# Dressing an antibody for a strand, a loop and two helices on a DUF1805 protein

Which surface does the binder cover? It sits on one face of a DUF1805 domain-containing protein from an unclassified Candidatus Omnitrophota bacterium, and the binder is an antibody Fv with a heavy chain (HC) and a light chain (LC).

Target sequence: MVLEHKMLKVGSKTVEAICFKIGAKNLIAIRGRRGYVMCGYLDIKTADKFNEAAVIVSGVSTISGMIKGRVFNLSSEAKKLGIYKNQPIRDVLKIIA

Starting Fv, the first baseline: VH: EVQLQQSGAELVKPGASVKLSCTASGFSDGLHQTHWVKQRPEKGLEWIGRIDTLFDEIKYDPKFQDKATITADTSSNTAYLQLSSLTSEDTAVYYCAGEKNFHLAYWGQGTTLTVSS VL: DIQMTQSPASLSASVGETVTITCRASGNIDNELAWYQQKQGKSPQLLVYNANNLADGVPSRFSGSGSGTQYSLKINSLQPEDFGSYYCQHSKDFPWTFGGGTKLEIK

Computed backbone of the complex, before any changes:
Amino acid sequence: MVLEHKMLKVGSKTVEAICFKIGAKNLIAIRGRRGYVMCGYLDIKTADKFNEAAVIVSGVSTISGMIKGRVFNLSSEAKKLGIYKNQPIRDVLKIIA
Amino acid sequence: EVQLQQSGAELVKPGASVKLSCTASGFSDGLHQTHWVKQRPEKGLEWIGRIDTLFDEIKYDPKFQDKATITADTSSNTAYLQLSSLTSEDTAVYYCAGEKNFHLAYWGQGTTLTVSS
Amino acid sequence: DIQMTQSPASLSASVGETVTITCRASGNIDNELAWYQQKQGKSPQLLVYNANNLADGVPSRFSGSGSGTQYSLKINSLQPEDFGSYYCQHSKDFPWTFGGGTKLEIK
């Protein structure tokens, strides 16, 4: 299947994840109520332009790999939520859920 | 193509313990949330518990808290259900089930456990 | 803990009839409810998720409905392959309890 779609419980809340085989790399994103995590295709300058709480994880090829990863870069709105570089994505998901 | 393959039937004596297994295959990213379900004919389906290997969380129905221990080995995509201090009330078919979007989309074939003296 | 009360416990019907099975939750489950079919000697199979969405491959004669604490599974124009047991399950909070089941038998 070209597209994987998964819902995940984070405590009592939910995040939504996709993995799309778009080309040489997979397009991967996990969104929550307060922000989102995305693979390296995301441009942080664009996220800042739209005042979005956005987090990048680089070098991942699966949804589980993203969840096990760490923050590579993040938007200004994500920093306001207390998110920081090298933070475990599992903790980010608790914040944005 | 996705499959949950459960271990074979067990015949055990009261007071013993048993460990049942459930191996996932065909999932592109693995199966990360596995549930265990007990079925006796007169009681229908009973939810035992769930293991989530992405968030390292295990939850049990309270009535199974002291009976069941759920574990997993992510390297082999295998979940386990250990049942202790077996009695005749533990005689049942035990299913493993794989979660998708908060429902049990994938089911193993079931393992029959018979507890008999 | 949220309890699921499923009714009826058993039901006899003829091919071509329409039947309805109900589940009542002891607290609001916000449509986090699934229905499963289990044929004699087989594993359960998902029929409906999120109260009203049919799982892939499920015939359109099945439909789920409801909200809050009251949910139903309707089977229009029963076919021979529809006889078996049906279970609801909520996924609102742990434990994810099942209803007591409904055995649907051919009359």

Residues are numbered sequentially along each chain. The target surface centers on a strand running from E4 to V10, with T14 on a neighboring strand and G11, S12 and T62 in loops. Beside it lie two helical patches, one with S64, I67 and K68, the other with R90, L93 and K94. Greasy side chains (M7, L8, V10, I67, L93) therefore alternate with positive ones (K6, K9, K68, R90, K94), and E4 adds a negative charge.

No laboratory binding data enter this account; structures and effects alike are predicted. Each variant is compared with the baseline, the best-ranked design so far.

## 1. HC L54→A

What if L54 in CDR-H2 of the heavy chain becomes alanine? The leucine packs against target S64 and I67, and its backbone hydrogen-bonds to R90.

The variant is predicted to bind far worse, so the baseline stands. The model gives no reliable placement for A54. A likely reason is size: alanine offers much less nonpolar surface to I67.

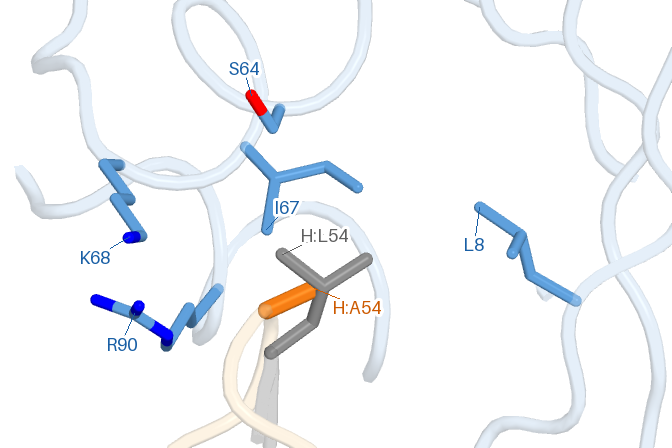
HC L54→A beside target residues L8, S64, I67, K68 and R90, with the old side chain gray, the new one orange and the target's residues blue. Each close-up shows one of several predicted models, with close polar atoms joined by dashes; only those that persist from model to model count as bonds in the text.

## 2. HC K100→Y

What does tyrosine do in place of K100 in CDR-H3? The lysine has no steady contact with the target.

The variant ranks higher and becomes the baseline. Y100 now hydrogen-bonds to the backbone of target H5, and HC F55, itself unchanged, also packs against R90. The new hydrogen bond probably helps, as may removing a positive charge from a strand that carries K6 and K9.

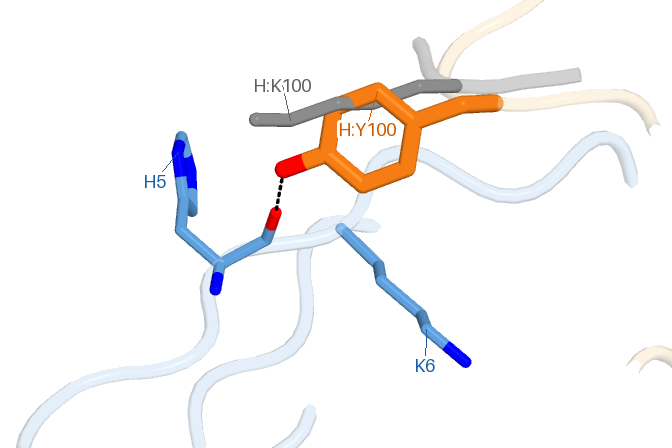
HC K100→Y beside target residues H5 and K6.

## 3. HC H32→Y + L54→N + Y100→Q + N101→Q

How do four heavy-chain replacements fare together? In the baseline, H32 (CDR-H1) packs on S64; L54 packs on S64 and I67, with its backbone bonded to R90; Y100 bonds to the backbone of H5; and N101 packs on K6 and M7 while its side chain bonds to the backbone of M7.

There is a large predicted loss, and the baseline is kept. None of the four new side chains has a dependable position, so the blame cannot be divided. Polar asparagine in place of leucine is one plausible contributor.

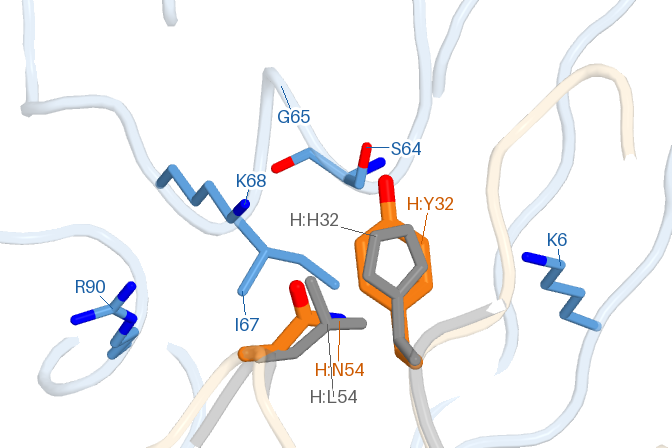
HC L54→N and H32→Y, laid onto the earlier design's pose, beside target residues K6, S64, G65, I67, K68 and R90.

## 4. HC S28→T + D29→G

What happens when two neighbors in CDR-H1 change? S28 only grazes target E4. D29 does more: it packs on T62 and S64 and hydrogen-bonds to both, including the backbone of S64, although it also sits near the like charge of E4.

By the score, the variant is far inferior, and the baseline does not move. The new residues cannot be placed with confidence. Glycine has no side chain with which to replace the aspartate's hydrogen bonds, which probably matters, though the pair is not separated here.

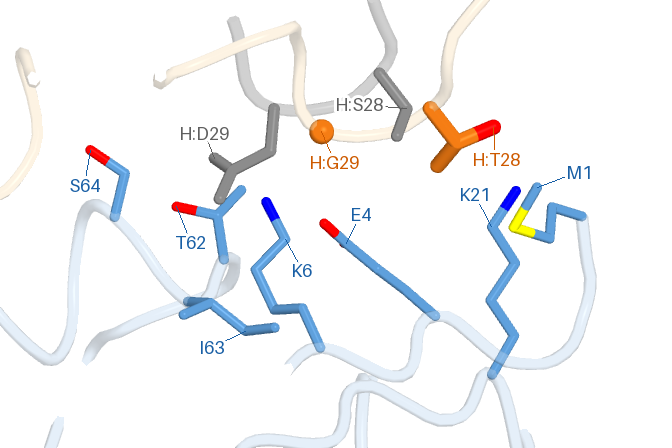
HC D29→G and S28→T beside target residues M1, E4, K6, K21, T62, I63 and S64.

## 5. HC Y100→D + N101→Q + LC N52→K + S91→Y

Can changes in both chains be combined? On the heavy chain, Y100 bonds to the backbone of H5, and N101 packs on K6 and M7 and bonds to the backbone of M7. On the light chain, N52 (CDR-L2) has no steady contact and S91 (CDR-L3) lightly brushes K9.

This variant ranks lower, and the baseline remains. Its new contacts are too uncertain to read. Losing tyrosine's aromatic ring may contribute, but four replacements arrive at once and none can be singled out.

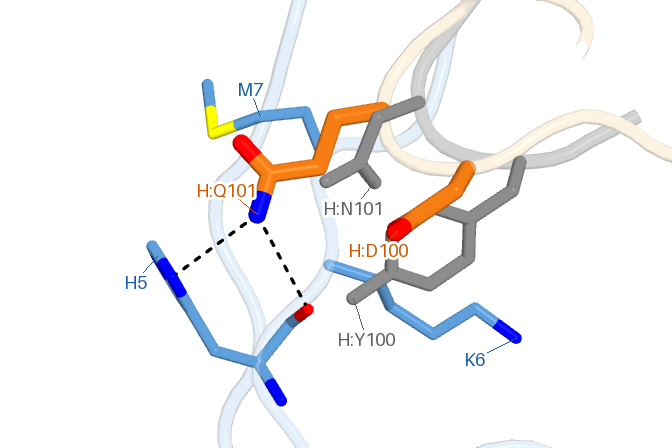
HC N101→Q and Y100→D beside target residues H5, K6 and M7.

## 6. HC H32→Y

What does H32→Y do by itself? The histidine, in CDR-H1, packs against target S64.

It is predicted to bind far worse, and the baseline is unchanged. Y32 has no trustworthy pose. Tyrosine is bulkier than histidine, so crowding near S64 is a reasonable guess, but no more than that.

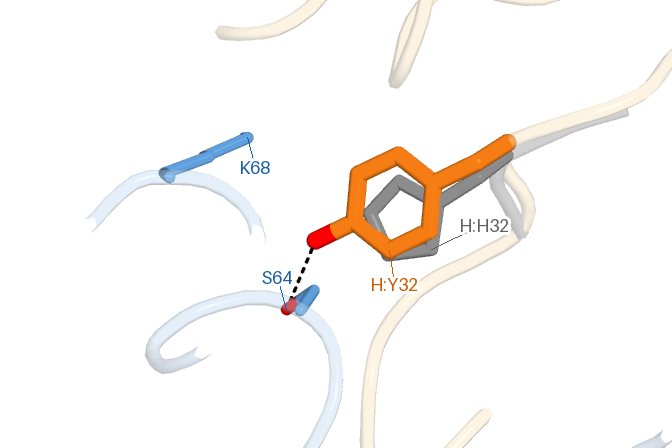
HC H32→Y beside target residues S64 and K68.

## 7. HC D29→I

Could a greasy side chain serve at D29? The aspartate packs on T62 and S64 and hydrogen-bonds to both, with E4's like charge nearby.

The score puts the variant far below the baseline, which carries on. The model does not settle on contacts for I29. Isoleucine removes the like charge near E4, but its side chain cannot hydrogen-bond to T62 or S64, and that probably costs more.

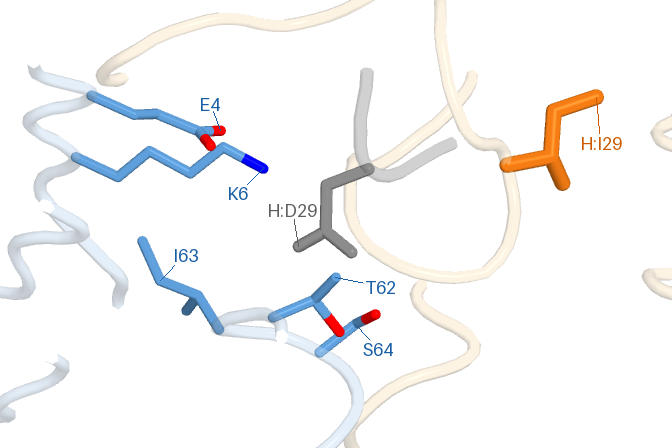
HC D29→I, laid onto the earlier design's pose, beside target residues E4, K6, T62, I63 and S64.

## 8. HC F102→Y

What does one added hydroxyl do at F102? This CDR-H3 phenylalanine packs on target M7, L8, K9 and T14.

The variant is inferior by the score, and the baseline holds. Yet Y102 keeps all four packing contacts and adds a hydrogen bond to T14, while HC L54 gains packing on K68. The contacts do not explain the predicted loss; placing a polar group near M7 and L8 may carry a cost they do not show.

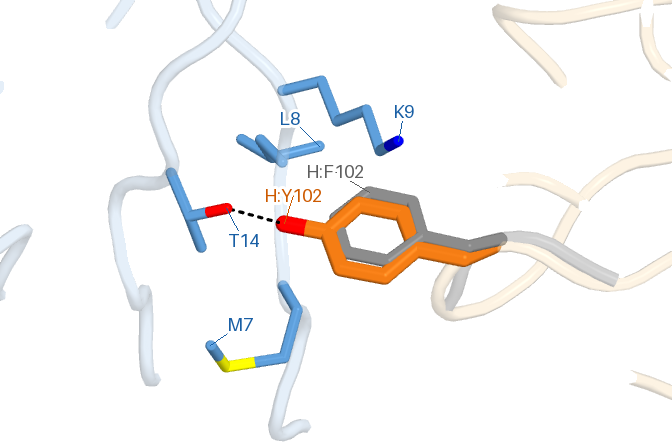
HC F102→Y beside target residues M7, L8, K9 and T14.

## 9. HC D29→S

Is a small polar residue enough at D29? The aspartate's hydrogen bonds and packing join it to T62 and S64.

Again there is a large predicted loss, and the baseline is retained. S29 lacks a clear pose. Serine can hydrogen-bond, but it is smaller and uncharged, so it may not reach both partners as aspartate does.

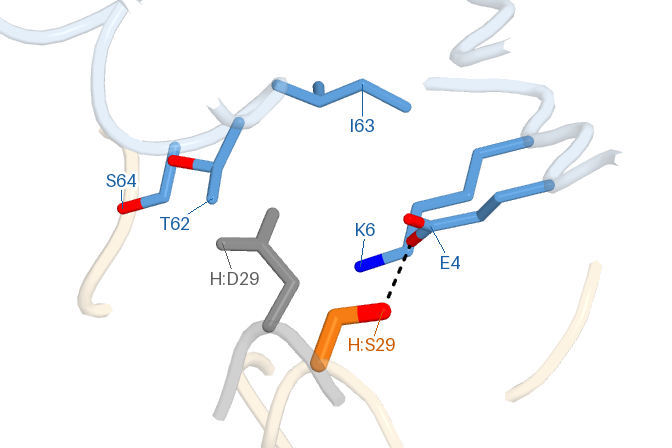
HC D29→S beside target residues E4, K6, T62, I63 and S64.

## 10. HC F55→R

How does a positive charge fare at F55? This CDR-H2 phenylalanine packs on target V10, I67, R90 and L93.

The variant ranks far lower, so the baseline continues. No contacts can be assigned to R55 with confidence. The likely reason is charge: arginine gives up an aromatic ring among greasy neighbors and brings a positive group toward R90.

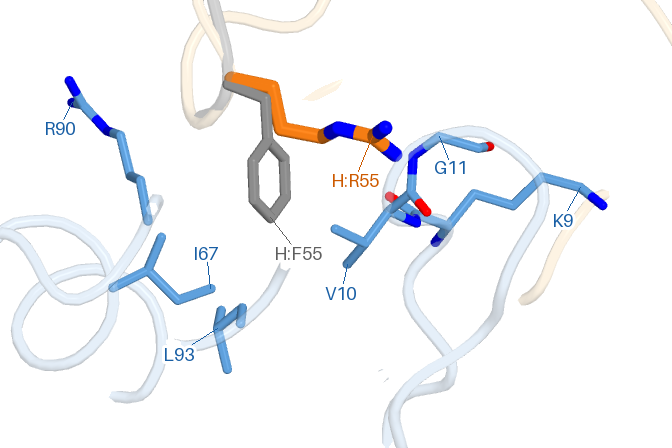
HC F55→R, laid onto the earlier design's pose, beside target residues K9, V10, G11, I67, R90 and L93.

## 11. HC F102→V

What if F102 shrinks to valine? The phenylalanine packs on M7, L8, K9 and T14.

This variant is predicted to bind better and is the new baseline. V102 still packs on M7, L8 and K9 but leaves T14. Nearby, L54 gains packing on K68, while Y100 trades its bond to the H5 backbone for packing on K6, and N101 no longer packs on M7. With contacts both lost and gained, the tally does not explain the gain; a smaller nonpolar side chain may simply fit more easily.

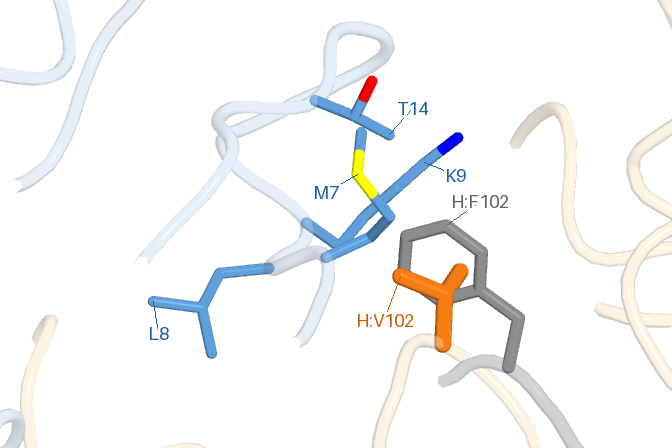
HC F102→V beside target residues M7, L8, K9 and T14.

## 12. HC L54→I + Y100→R + V102→L + LC D93→P

What follows from three heavy-chain replacements and one in CDR-L3? L54 packs on S64, I67 and K68, with its backbone bonded to R90; Y100 packs on K6; V102 packs on M7, L8 and K9; and LC D93 barely meets S12.

The predicted loss is large, and the baseline stays put. The replaced residues have no firm positions. Arginine at 100 would bring a positive charge toward K6, a likely problem, but the four effects cannot be untangled.

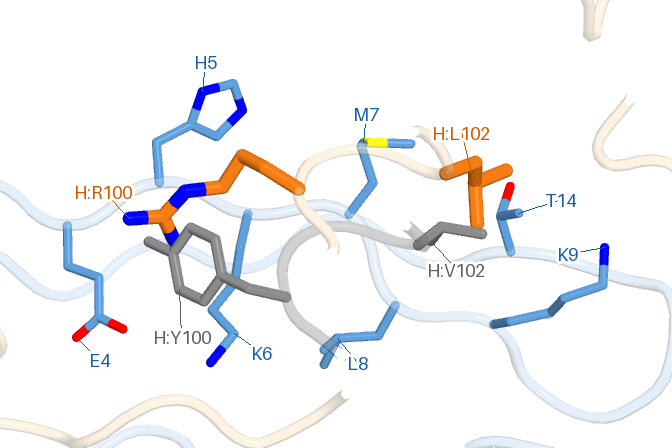
HC V102→L and Y100→R beside target residues E4, H5, K6, M7, L8, K9 and T14.

## 13. HC H32→K + F55→W

Do a lysine at H32 and a larger aromatic at F55 work as a pair? H32 packs on S64, and F55 on V10, I67, R90 and L93.

The pair scores far worse than the baseline, which is kept. Neither new side chain is placed reliably. K32 adds positive charge to a surface already rich in it, which may hurt; whether W55 is harmful alone remains unknown.

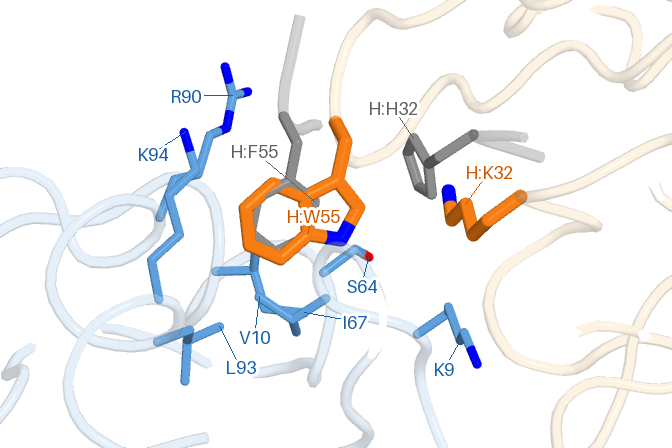
HC F55→W and H32→K beside target residues K9, V10, S64, I67, R90, L93 and K94.

## 14. LC K92→W

Does the side chain at LC K92 matter? This CDR-L3 residue hydrogen-bonds to target K9 through its backbone.

The variant ranks about level with the baseline, which is not replaced. W92 makes the same backbone bond to K9. That probably explains the result, since the contact does not depend on the side chain.

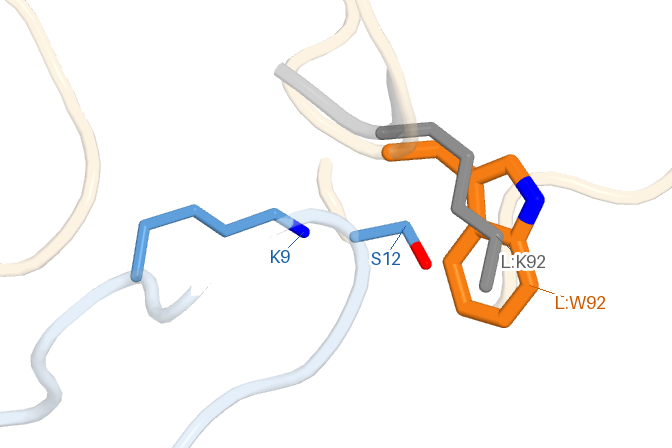
LC K92→W beside target residues K9 and S12.

## 15. LC E32→Q + K92→H

What if E32 in CDR-L1 loses its charge while K92 becomes histidine? E32 forms a salt bridge with target K9, and K92 bonds to K9 through its backbone.

The score is essentially unchanged, and the baseline stays. Q32 keeps a hydrogen bond to K9, and H92 keeps the backbone bond. Retaining both links likely offsets the lost charge pairing.

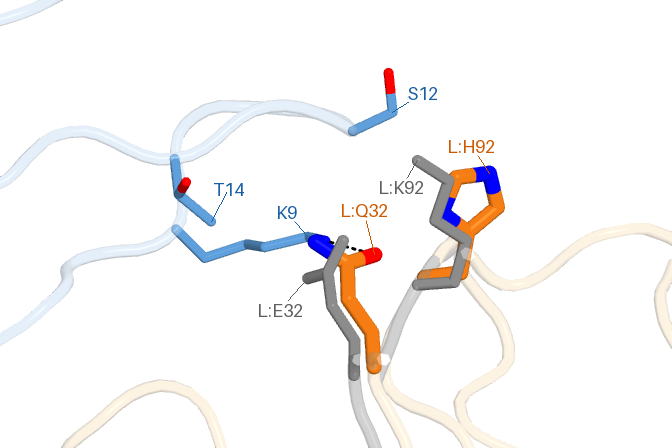
LC E32→Q and K92→H beside target residues K9, S12 and T14.

## 16. HC N101→W + LC E32→L + K92→E + D93→R

How does a tryptophan in CDR-H3 fare beside three light-chain replacements? N101 packs on K6 and bonds to the M7 backbone; E32 has its salt bridge with K9; K92 has its backbone bond to K9; and D93 lightly touches S12.

The variant is predicted to bind worse, leaving the baseline in place. W101 packs on H5, K6 and M7 but loses the bond to M7. L32 only skims M7 and K9, E92 keeps its backbone bond, R93 just reaches K9, and Y100 regains its bond to the H5 backbone. Losing polar links at 101 and 32 may outweigh the added packing, though the shares are unknown.

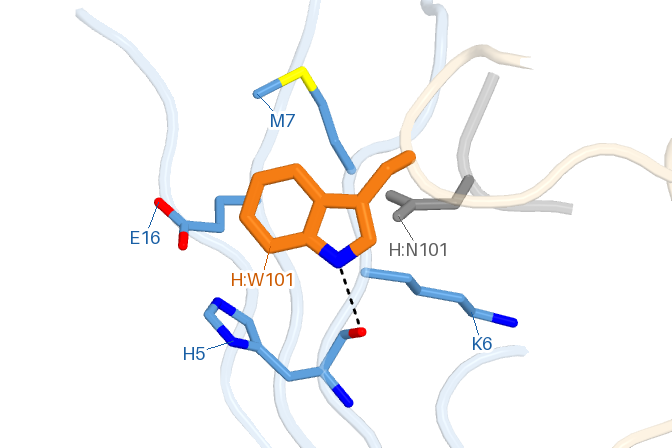
HC N101→W beside target residues H5, K6, M7 and E16.

## 17. HC D56→Y + LC F94→Y

What do two tyrosines bring, one in CDR-H2 and one in CDR-L3? D56 has no steady target contact, and LC F94 merely grazes G11.

There is a predicted gain, and both replacements enter the baseline. Y56 packs on R90 and hydrogen-bonds to it. LC Y94 has only slight contact with K9 and G11, while the unchanged LC D93 gains a hydrogen bond to S12. An aromatic ring against positively charged R90 is a likely benefit, but the two replacements are not tested apart.

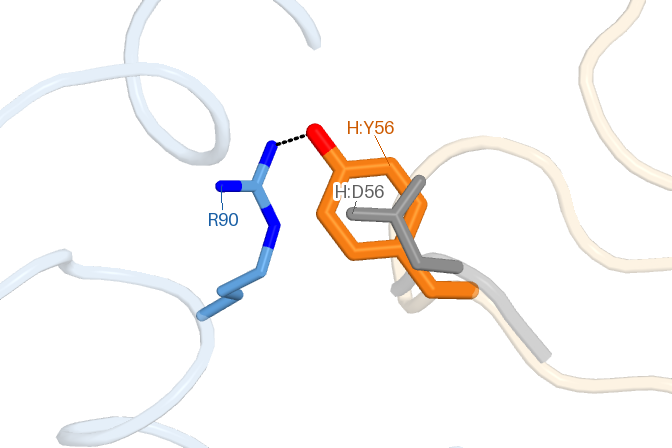
HC D56→Y beside target residue R90.

## 18. HC T34→I + Y56→F + V102→I + LC D30→N

What happens when two contact residues and two others change together? Y56 packs on and hydrogen-bonds to R90, and V102 packs on M7, L8 and K9. HC T34 (CDR-H1) and LC D30 (CDR-L1) have no steady contact.

The variant ranks higher, and all four replacements carry forward. F56 keeps the packing on R90 without the hydrogen bond. I102 packs on M7, L8 and T14, no longer on K9. I34 and LC N30 still make no steady contact. LC E32 gains a bond to T14, while HC D29 loses its bond to the S64 backbone. Isoleucine's extra nonpolar surface may help at 102, but no single replacement can claim the gain.

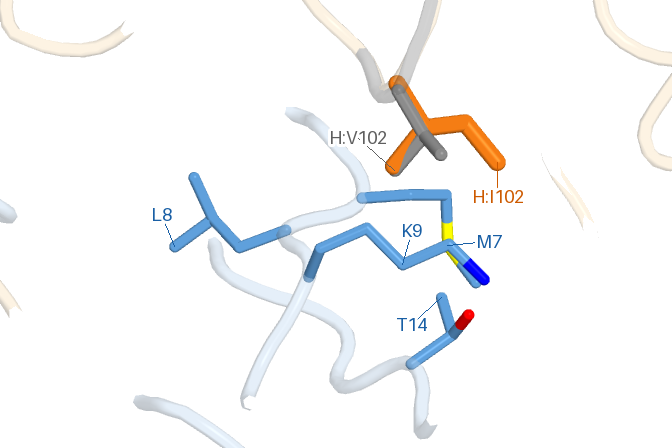
HC V102→I beside target residues M7, L8, K9 and T14.

## The highest-ranked design

Which design comes out on top? It is the last variant, predicted to bind far better than the starting Fv. It differs from that start by HC T34→I, D56→F, K100→Y and F102→I, and by LC D30→N and F94→Y.

Final sequence: VH: EVQLQQSGAELVKPGASVKLSCTASGFSDGLHQIHWVKQRPEKGLEWIGRIDTLFFEIKYDPKFQDKATITADTSSNTAYLQLSSLTSEDTAVYYCAGEYNIHLAYWGQGTTLTVSS VL: DIQMTQSPASLSASVGETVTITCRASGNINNELAWYQQKQGKSPQLLVYNANNLADGVPSRFSGSGSGTQYSLKINSLQPEDFGSYYCQHSKDYPWTFGGGTKLEIK

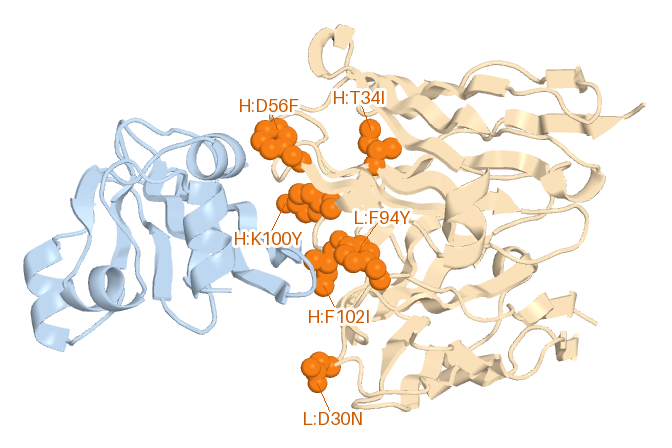
The whole final complex, with the target pale blue, the binder pale orange and the side chains that differ from the start shown as orange spheres.

## What does this target want from a binder?

The predictions favor a heavy chain that does most of the work. Near T62 and S64 they favor aspartate at HC 29: isoleucine and serine each bring a large predicted loss, as does glycine paired with S28→T. Histidine is favored at HC 32, where tyrosine alone ranks far lower.

Over I67, R90 and L93, they favor leucine at HC 54 and phenylalanine at HC 55. Alanine at 54 and arginine at 55 are each strongly disfavored; the other replacements there appear only in combinations. An aromatic at HC 56, tyrosine or phenylalanine, goes with better rankings, always in company.

Along the strand, tyrosine at HC 100 is preferred to lysine. Asparagine at HC 101 is worth keeping, though its replacements are never tested alone. At HC 102, next to M7 and L8, valine outranks phenylalanine, tyrosine ranks lower, and isoleucine belongs to the best design; leucine appears only in a losing combination.

On the light chain, position 32 should keep a polar link to K9. Glutamate does so, and glutamine seems tolerated, while leucine occurs only in a losing group. Position 92 is permissive, because its contact comes from the backbone.

What should a designer avoid? Mainly, extra positive charge facing this lysine- and arginine-rich surface, and trimming the side chains that fill its greasy patches. The contributions of HC I34 and LC N30, which touch nothing steadily, remain open.